The target is an HNH endonuclease domain-containing protein from Sporosarcina sp. 6E9.

Target sequence: MNNYELTKFIQSRNESHSDEVIINHIENITKRESLIEYRELLLTYSEPRCFYTNATLVEGKSKVVVDHFIPWSFVHSGNLWNFVLTTPSLNSRKGSKLPSNEYINKLFQRNELLTNVKDQNVREEFAKYKESTVEKLYGYAEINGFQTGWTP

Starting minibinder sequence: MDLEKEVEKLSPEEVEKIIVNILKAAEEHGLYLSDNKNGKTRKAALLLGLRMAEDIFGEDPEKFFKQ

Folding the sequences together gives this model.
Amino acid sequence: MNNYELTKFIQSRNESHSDEVIINHIENITKRESLIEYRELLLTYSEPRCFYTNATLVEGKSKVVVDHFIPWSFVHSGNLWNFVLTTPSLNSRKGSKLPSNEYINKLFQRNELLTNVKDQNVREEFAKYKESTVEKLYGYAEINGFQTGWTP
Amino acid sequence: MDLEKEVEKLSPEEVEKIIVNILKAAEEHGLYLSDNKNGKTRKAALLLGLRMAEDIFGEDPEKFFKQ
Repeated sequence: MNNYELTKFIQSRNESHSDEVIINHIENITKRESLIEYRELLLTYSEPRCFYTNATLVEGKSKVVVDHFIPWSFVHSGNLWNFVLTTPSLNSRKGSKLPSNEYINKLFQRNELLTNVKDQNVREEFAKYKESTVEKLYGYAEINGFQTGWTP
Repeated sequence: MDLEKEVEKLSPEEVEKIIVNILKAAEEHGLYLSDNKNGKTRKAALLLGLRMAEDIFGEDPEKFFKQ
């Protein structure tokens, strides 16, 4: 679904002075290209390893991509605390599934490391971050019917 | 408040208005959430959204009924 079709669909469902909310959703959806900036932050402040397999991500042989730990289809906003490095093939295989809950603590450990870096952009990304928010979003995604238990 | 009973009383128009207000509240907390279309009725989606707003953002569900 392109941005025009998404706007029309949302408008048909939310016919109110919520146009500002709809516009904000569209603008955040179209900011997917900003994942390059998040990718660079993760590469700067962490080891170039796949989050799920710990395999080294070899520069120049395969692309390193950013994965939404909690799927984009549930949380549209770009939040660094929800982003992990992986390969294009694993990202595709995961799709809109939730990783097995064993990865939640690994994400918390990764995020703790990021909260300690001296970088204003990283600090701003974590200003409202709480581990409990991730746990609750994960649980509500499962209640919303997102498939869980995915492993590489 | 009994959220299930209060949601049950709402017209379809009121349900959609409250969902939009919940999404606006989520934006204030830095989250742009899906409006939840996984086969649920719109009242079930609203009820889930109210519980998420309270549980994740600390927003009193009653405030959304006063709009």

Every structure and effect here is computed rather than measured, with outcomes based on how a model rates the predicted interface.

As far as binding the target goes, M52R is predicted to be highly detrimental, so the starting design remains the baseline. M52, in the binder's third helix, rests against target F74 and Y140, whereas the mutant cannot be placed reliably on the target. These aromatic rings probably suit a nonpolar neighbour better than a charged one.

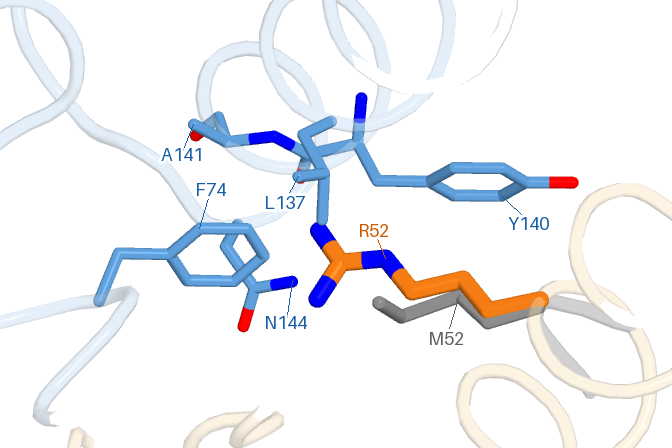
M52R overlaid on the baseline pose, with the old side chain gray, the new one orange and target residues, including F74 and Y140, blue. The close-ups each come from a single predicted structure, whose polar contacts are dashed; only those that persist from model to model count as bonds in the text.

For the E27F/L31Q mutant, predicted binding deteriorates sharply. Binder E27, in the second helix, only grazes target V21 and H25, while binder loop residue L31 leans on target W81. The mutant has no dependable binding geometry. Putting a polar amide beside tryptophan is a plausible cause, though the two mutations cannot be separated.

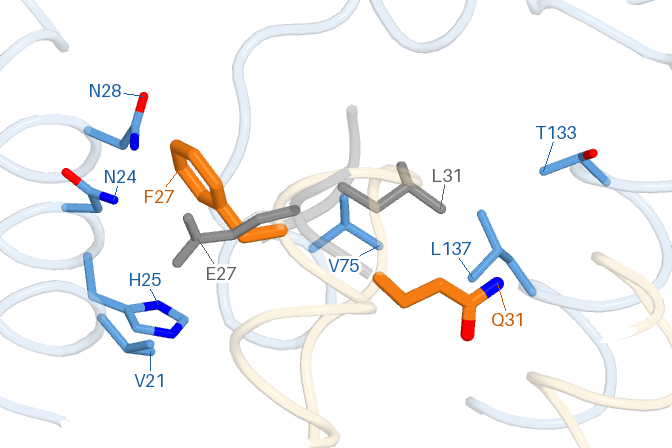
E27F/L31Q overlaid on the baseline pose, with target V21, H25, V75 and L137.

The L31I/N36M mutant is a better predicted binder than the baseline and replaces it. In the binder's loop, I31 keeps the contact with target W81, and M36 settles against target N144, which N36 only skimmed. Binder E28 loses its backbone hydrogen bond to target K128. Added packing from the longer methionine may help, but either mutation could be responsible.

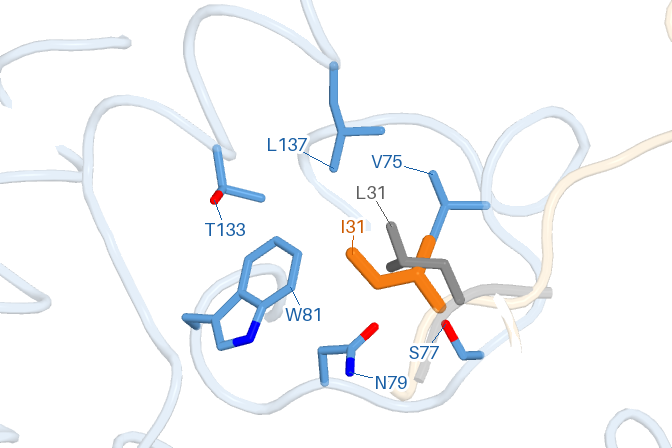
L31I among target V75, S77, N79 and W81.

What R51H/D55E does to modelled binding is reduce it. Both positions lie in the binder's third helix, and residue 51 stays marginal to target Y140. E55 retains hydrogen bonds to target K136 and Y140 but loses the snug contact D55 makes with both. The longer acid may fit less well, although R51H could contribute.

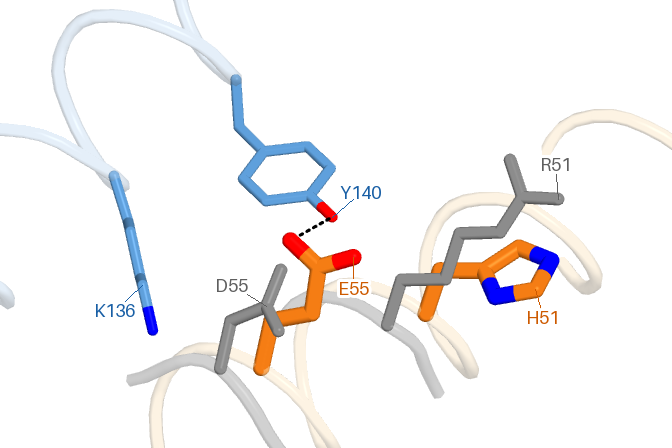
R51H/D55E beside target K136 and Y140.

Relative to the baseline, G30Q/S34D makes the design a much poorer predicted binder. The binder shifts, and loop residue 30 trades a hydrogen bond to target S77 for one to target K128. Binder residue 34 loses its hydrogen bond to the target's S73 backbone and its contact with target H76. This closely fitted loop may tolerate added bulk or charge badly.

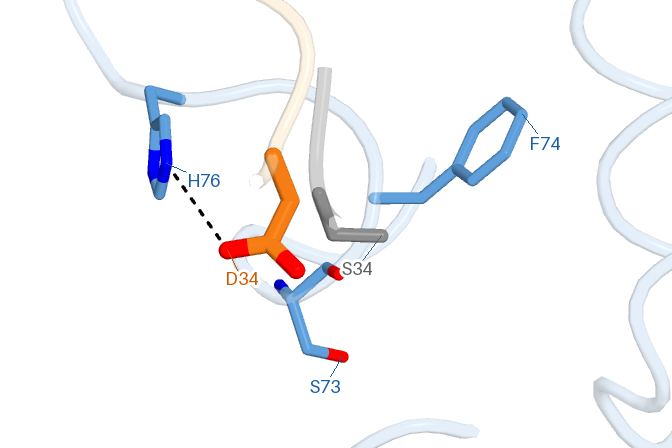
S34D with target S73, F74 and H76.

E27P/Y32F is strongly detrimental to computed binding, and no trustworthy complex emerges. In the baseline, binder E27 is peripheral, while loop residue Y32 hydrogen-bonds to target N28 and lies along target H76 and S77. Phenylalanine lacks the hydroxyl, but proline may be the greater problem, since it can disrupt the binder's second helix.

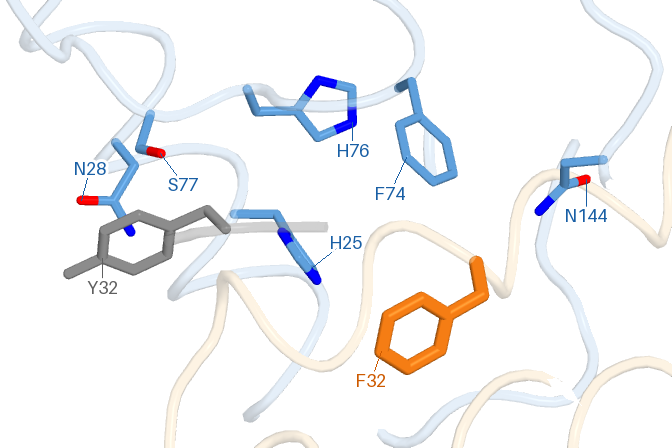
Y32F overlaid on the baseline pose, with target N28, H76 and S77.

For the E16D mutant, binding is expected to persist about unchanged, and the baseline stays. Neither acid at this position in the binder's second helix makes lasting contact with the target, which probably explains why shortening it matters little.

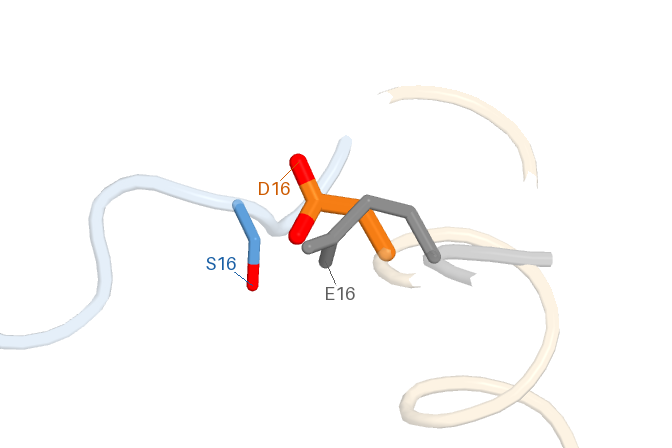
Binder mutation E16D with target S16.

The Y32D/K37M mutant is a far worse predicted binder than the baseline. Binder D32 keeps its backbone bonds to target H76 and S77 but leaves target N28, and residue 37 loses a faint contact with target S16. The binder moves, and its S34 disengages from target S73 and F74. New contacts elsewhere do not compensate. A charge at position 32 may unsettle the loop, though K37M is not excluded.

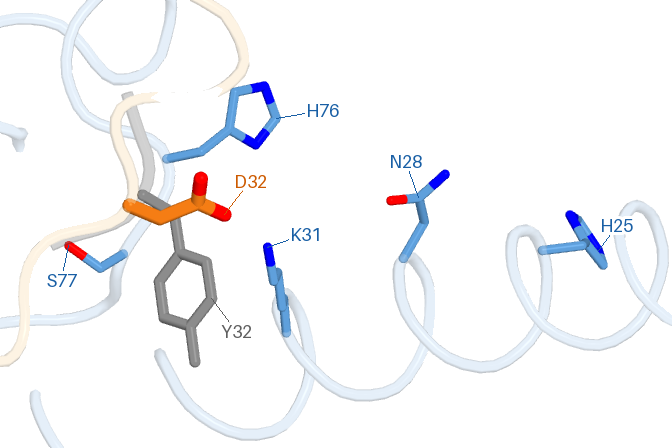
Y32D with target H25, N28, K31, H76 and S77.

Y32I makes the design a better predicted binder and joins the baseline. The binder repositions, and I32 gives up target N28 while preserving the backbone bonds and packing with target H76 and S77. The tyrosine's ring and hydroxyl thus appear dispensable. A nonpolar, beta-branched residue may favor the extended backbone that pairs with this target loop.

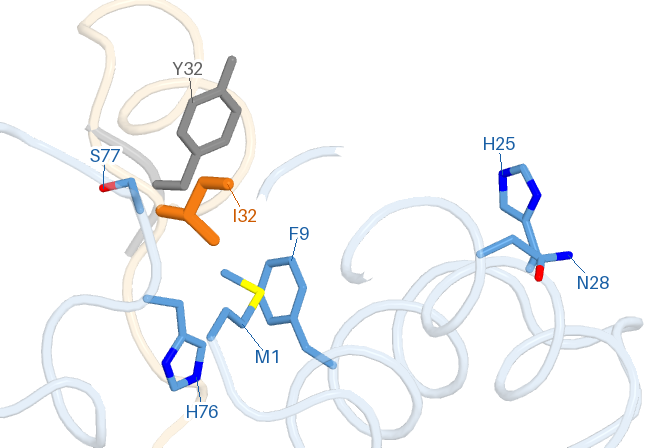
Y32I with target H25, N28, H76 and S77.

For binding the target, G39E/L50A is predicted to be very detrimental. Neither G39 in the binder's loop nor L50 in its third helix steadily touches the target, so direct contacts do not explain why the mutant lacks a reliable placement. Trimming leucine or replacing a flexible glycine might disturb the binder's own fold.

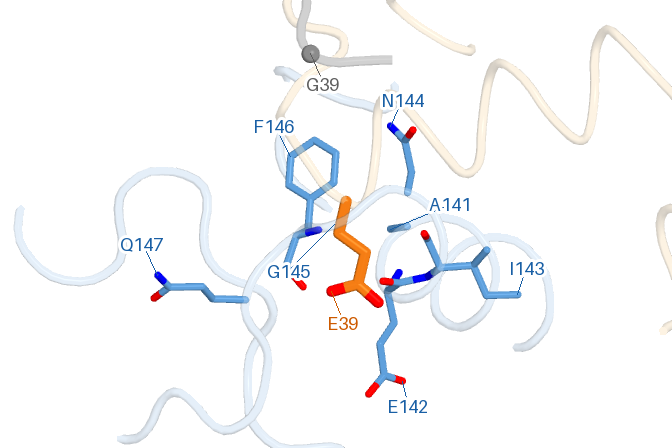
G39E overlaid on the baseline pose, with target A141 through Q147.

With I56L, modelled binding deteriorates. I56, in the binder's third helix, nestles against target K136, L137 and Y140. Leucine keeps the first two but loses Y140 as the binder shifts. Since the side chains are isomers, shape seems to matter here beyond hydrophobicity.

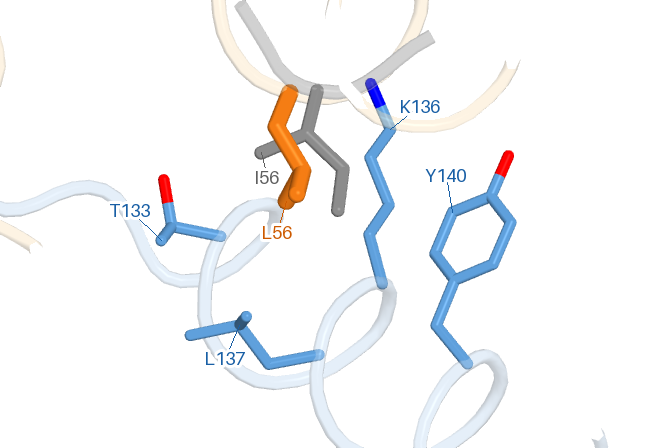
I56L with target T133, K136, L137 and Y140.

The T41S mutant is about as good a predicted binder as the baseline and is not carried forward. The pose changes, but neither side chain at this binder loop position consistently reaches the target, so the lost methyl group appears unimportant.

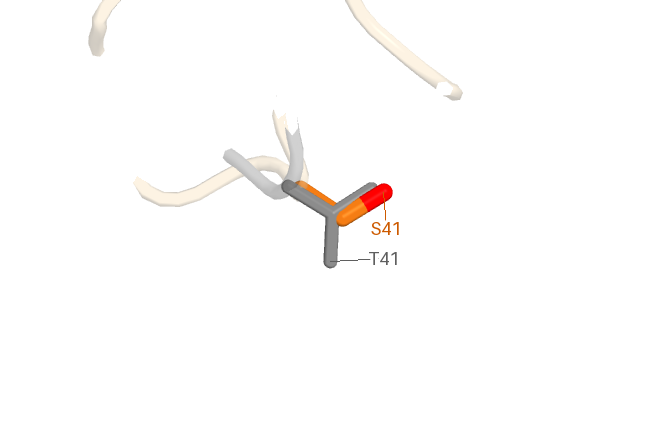
T41S with the old binder overlaid on the new pose and no target residue close enough to draw.

What E28K/G39E does to predicted binding is essentially nothing, so the baseline stands. K28, in the binder's second helix, gains a backbone hydrogen bond to target K128, and binder E39 brushes target I143 and N144. G39E is tolerable in this pairing, which suggests, without proving it, that L50A drives the loss in G39E/L50A.

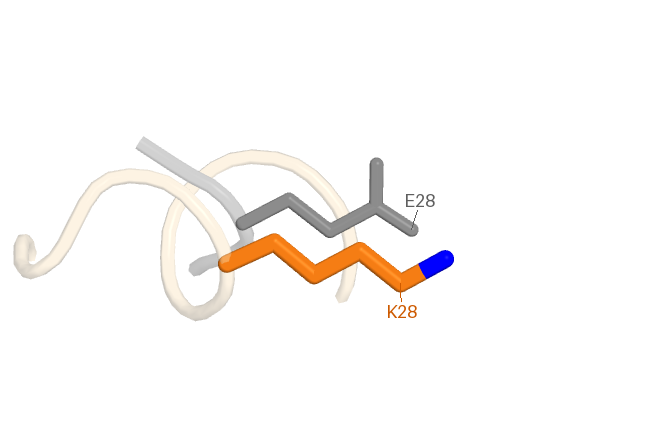
E28K, with no target residue close enough to draw.

I22V/G49L makes the design a better predicted binder, and this mutant becomes the baseline. Neither site, in the binder's second and third helices respectively, has a stable target contact before or after. As the pose adjusts, binder E28 regains its backbone bond to target K128 and binder I56 reaches target T133, while binder M36 leaves target N144. The benefit is probably indirect, perhaps from repacking between the helices, and cannot be assigned to either mutation.

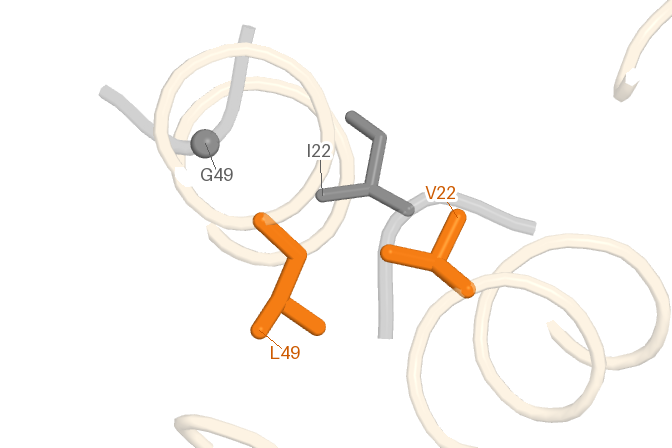
I22V/G49L, with no target residue near enough to show.

L33I/S34Y is severely detrimental to predicted binding. Binder loop residue 33 remains only loosely in touch with the target. Y34 keeps the backbone bond to target F74, but its packing moves from F74 to target H76, and binder I56 loses target T133. Both mutants that replace S34 fare badly, hinting that a small side chain fits best, although each carries a second mutation.

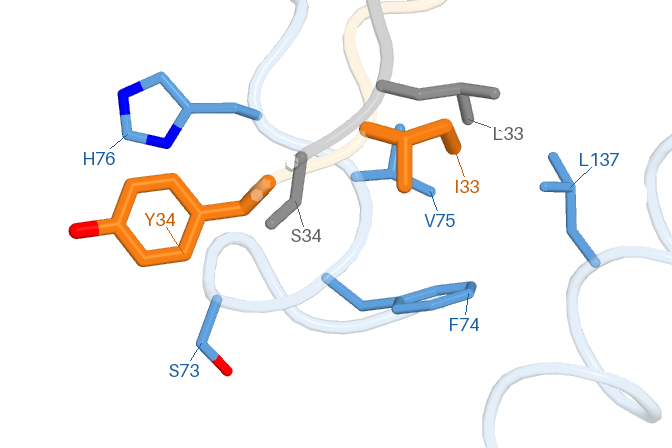
L33I/S34Y with target S73, F74, V75, H76 and L137.

For the L48K mutant, binding is expected to deteriorate. L48, in the binder's third helix, sits against target Y140 and N144. Lysine exchanges that packing for a hydrogen bond to N144, and the shifted binder also loses the contact between its K40 and that residue. The polar bond apparently cannot replace nonpolar cover for the tyrosine ring.

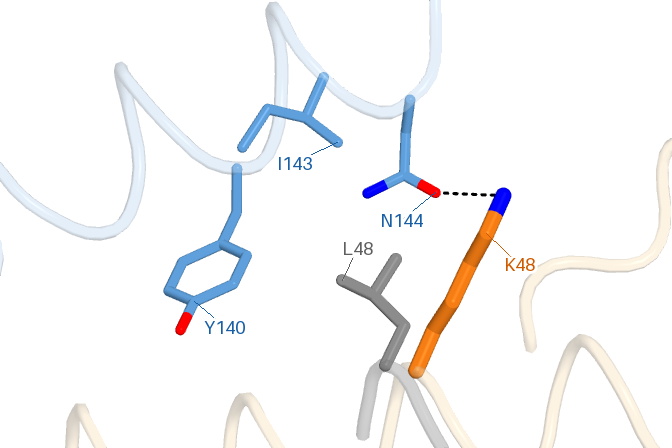
L48K with target Y140, I143 and N144.

The best design overall carries I22V/L31I/Y32I/N36M/G49L. It is predicted to bind far better than the starting design, with a confidently modelled interface.

Final sequence: MDLEKEVEKLSPEEVEKIIVNVLKAAEEHGIILSDMKNGKTRKAALLLLLRMAEDIFGEDPEKFFKQ

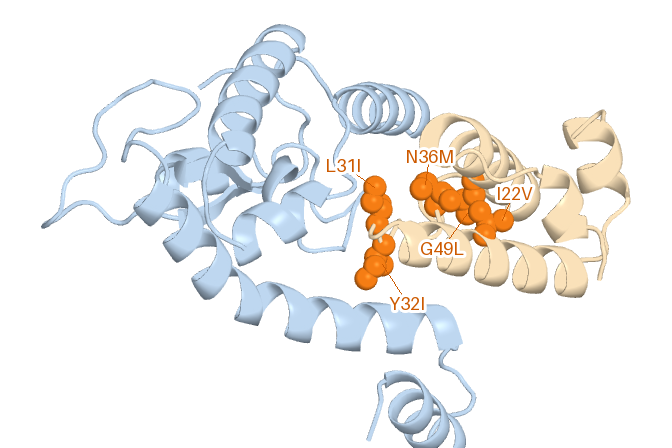
The final complex, with the target pale blue, the binder pale orange and side chains that differ from the start as orange spheres.

The predictions favor a binder that engages two neighbouring parts of this target. The first is the stretch from target F74 to W81, where binder residues 32 and 34 pair backbone to backbone with target H76 and F74, and the backbone of binder G30 bonds to target N79. The preferred binder loop has a branched nonpolar residue at 31 against target W81, isoleucine at 32, and probably small residues at 30 and 34. Methionine at 36, which ends up against target F74, fits too, though Y32I is the only gain shown in isolation.

The second is the target helix from T133 to N144, centred on Y140. Here the predictions favor nonpolar binder side chains of the right shape, namely L48, M52 and I56, with D55 forming a salt bridge to target K136 and a hydrogen bond to target Y140. Away from the interface, binder V22 and L49 are favored as a pair. The predictions disfavor positive charge at binder positions 48 and 52 and leucine at 56. Less certainly, because the evidence comes from double mutants, they argue against a polar residue at 31, an acid at 32, bulk or charge at 34, a longer acid at 55, proline in the second helix and shortening L50.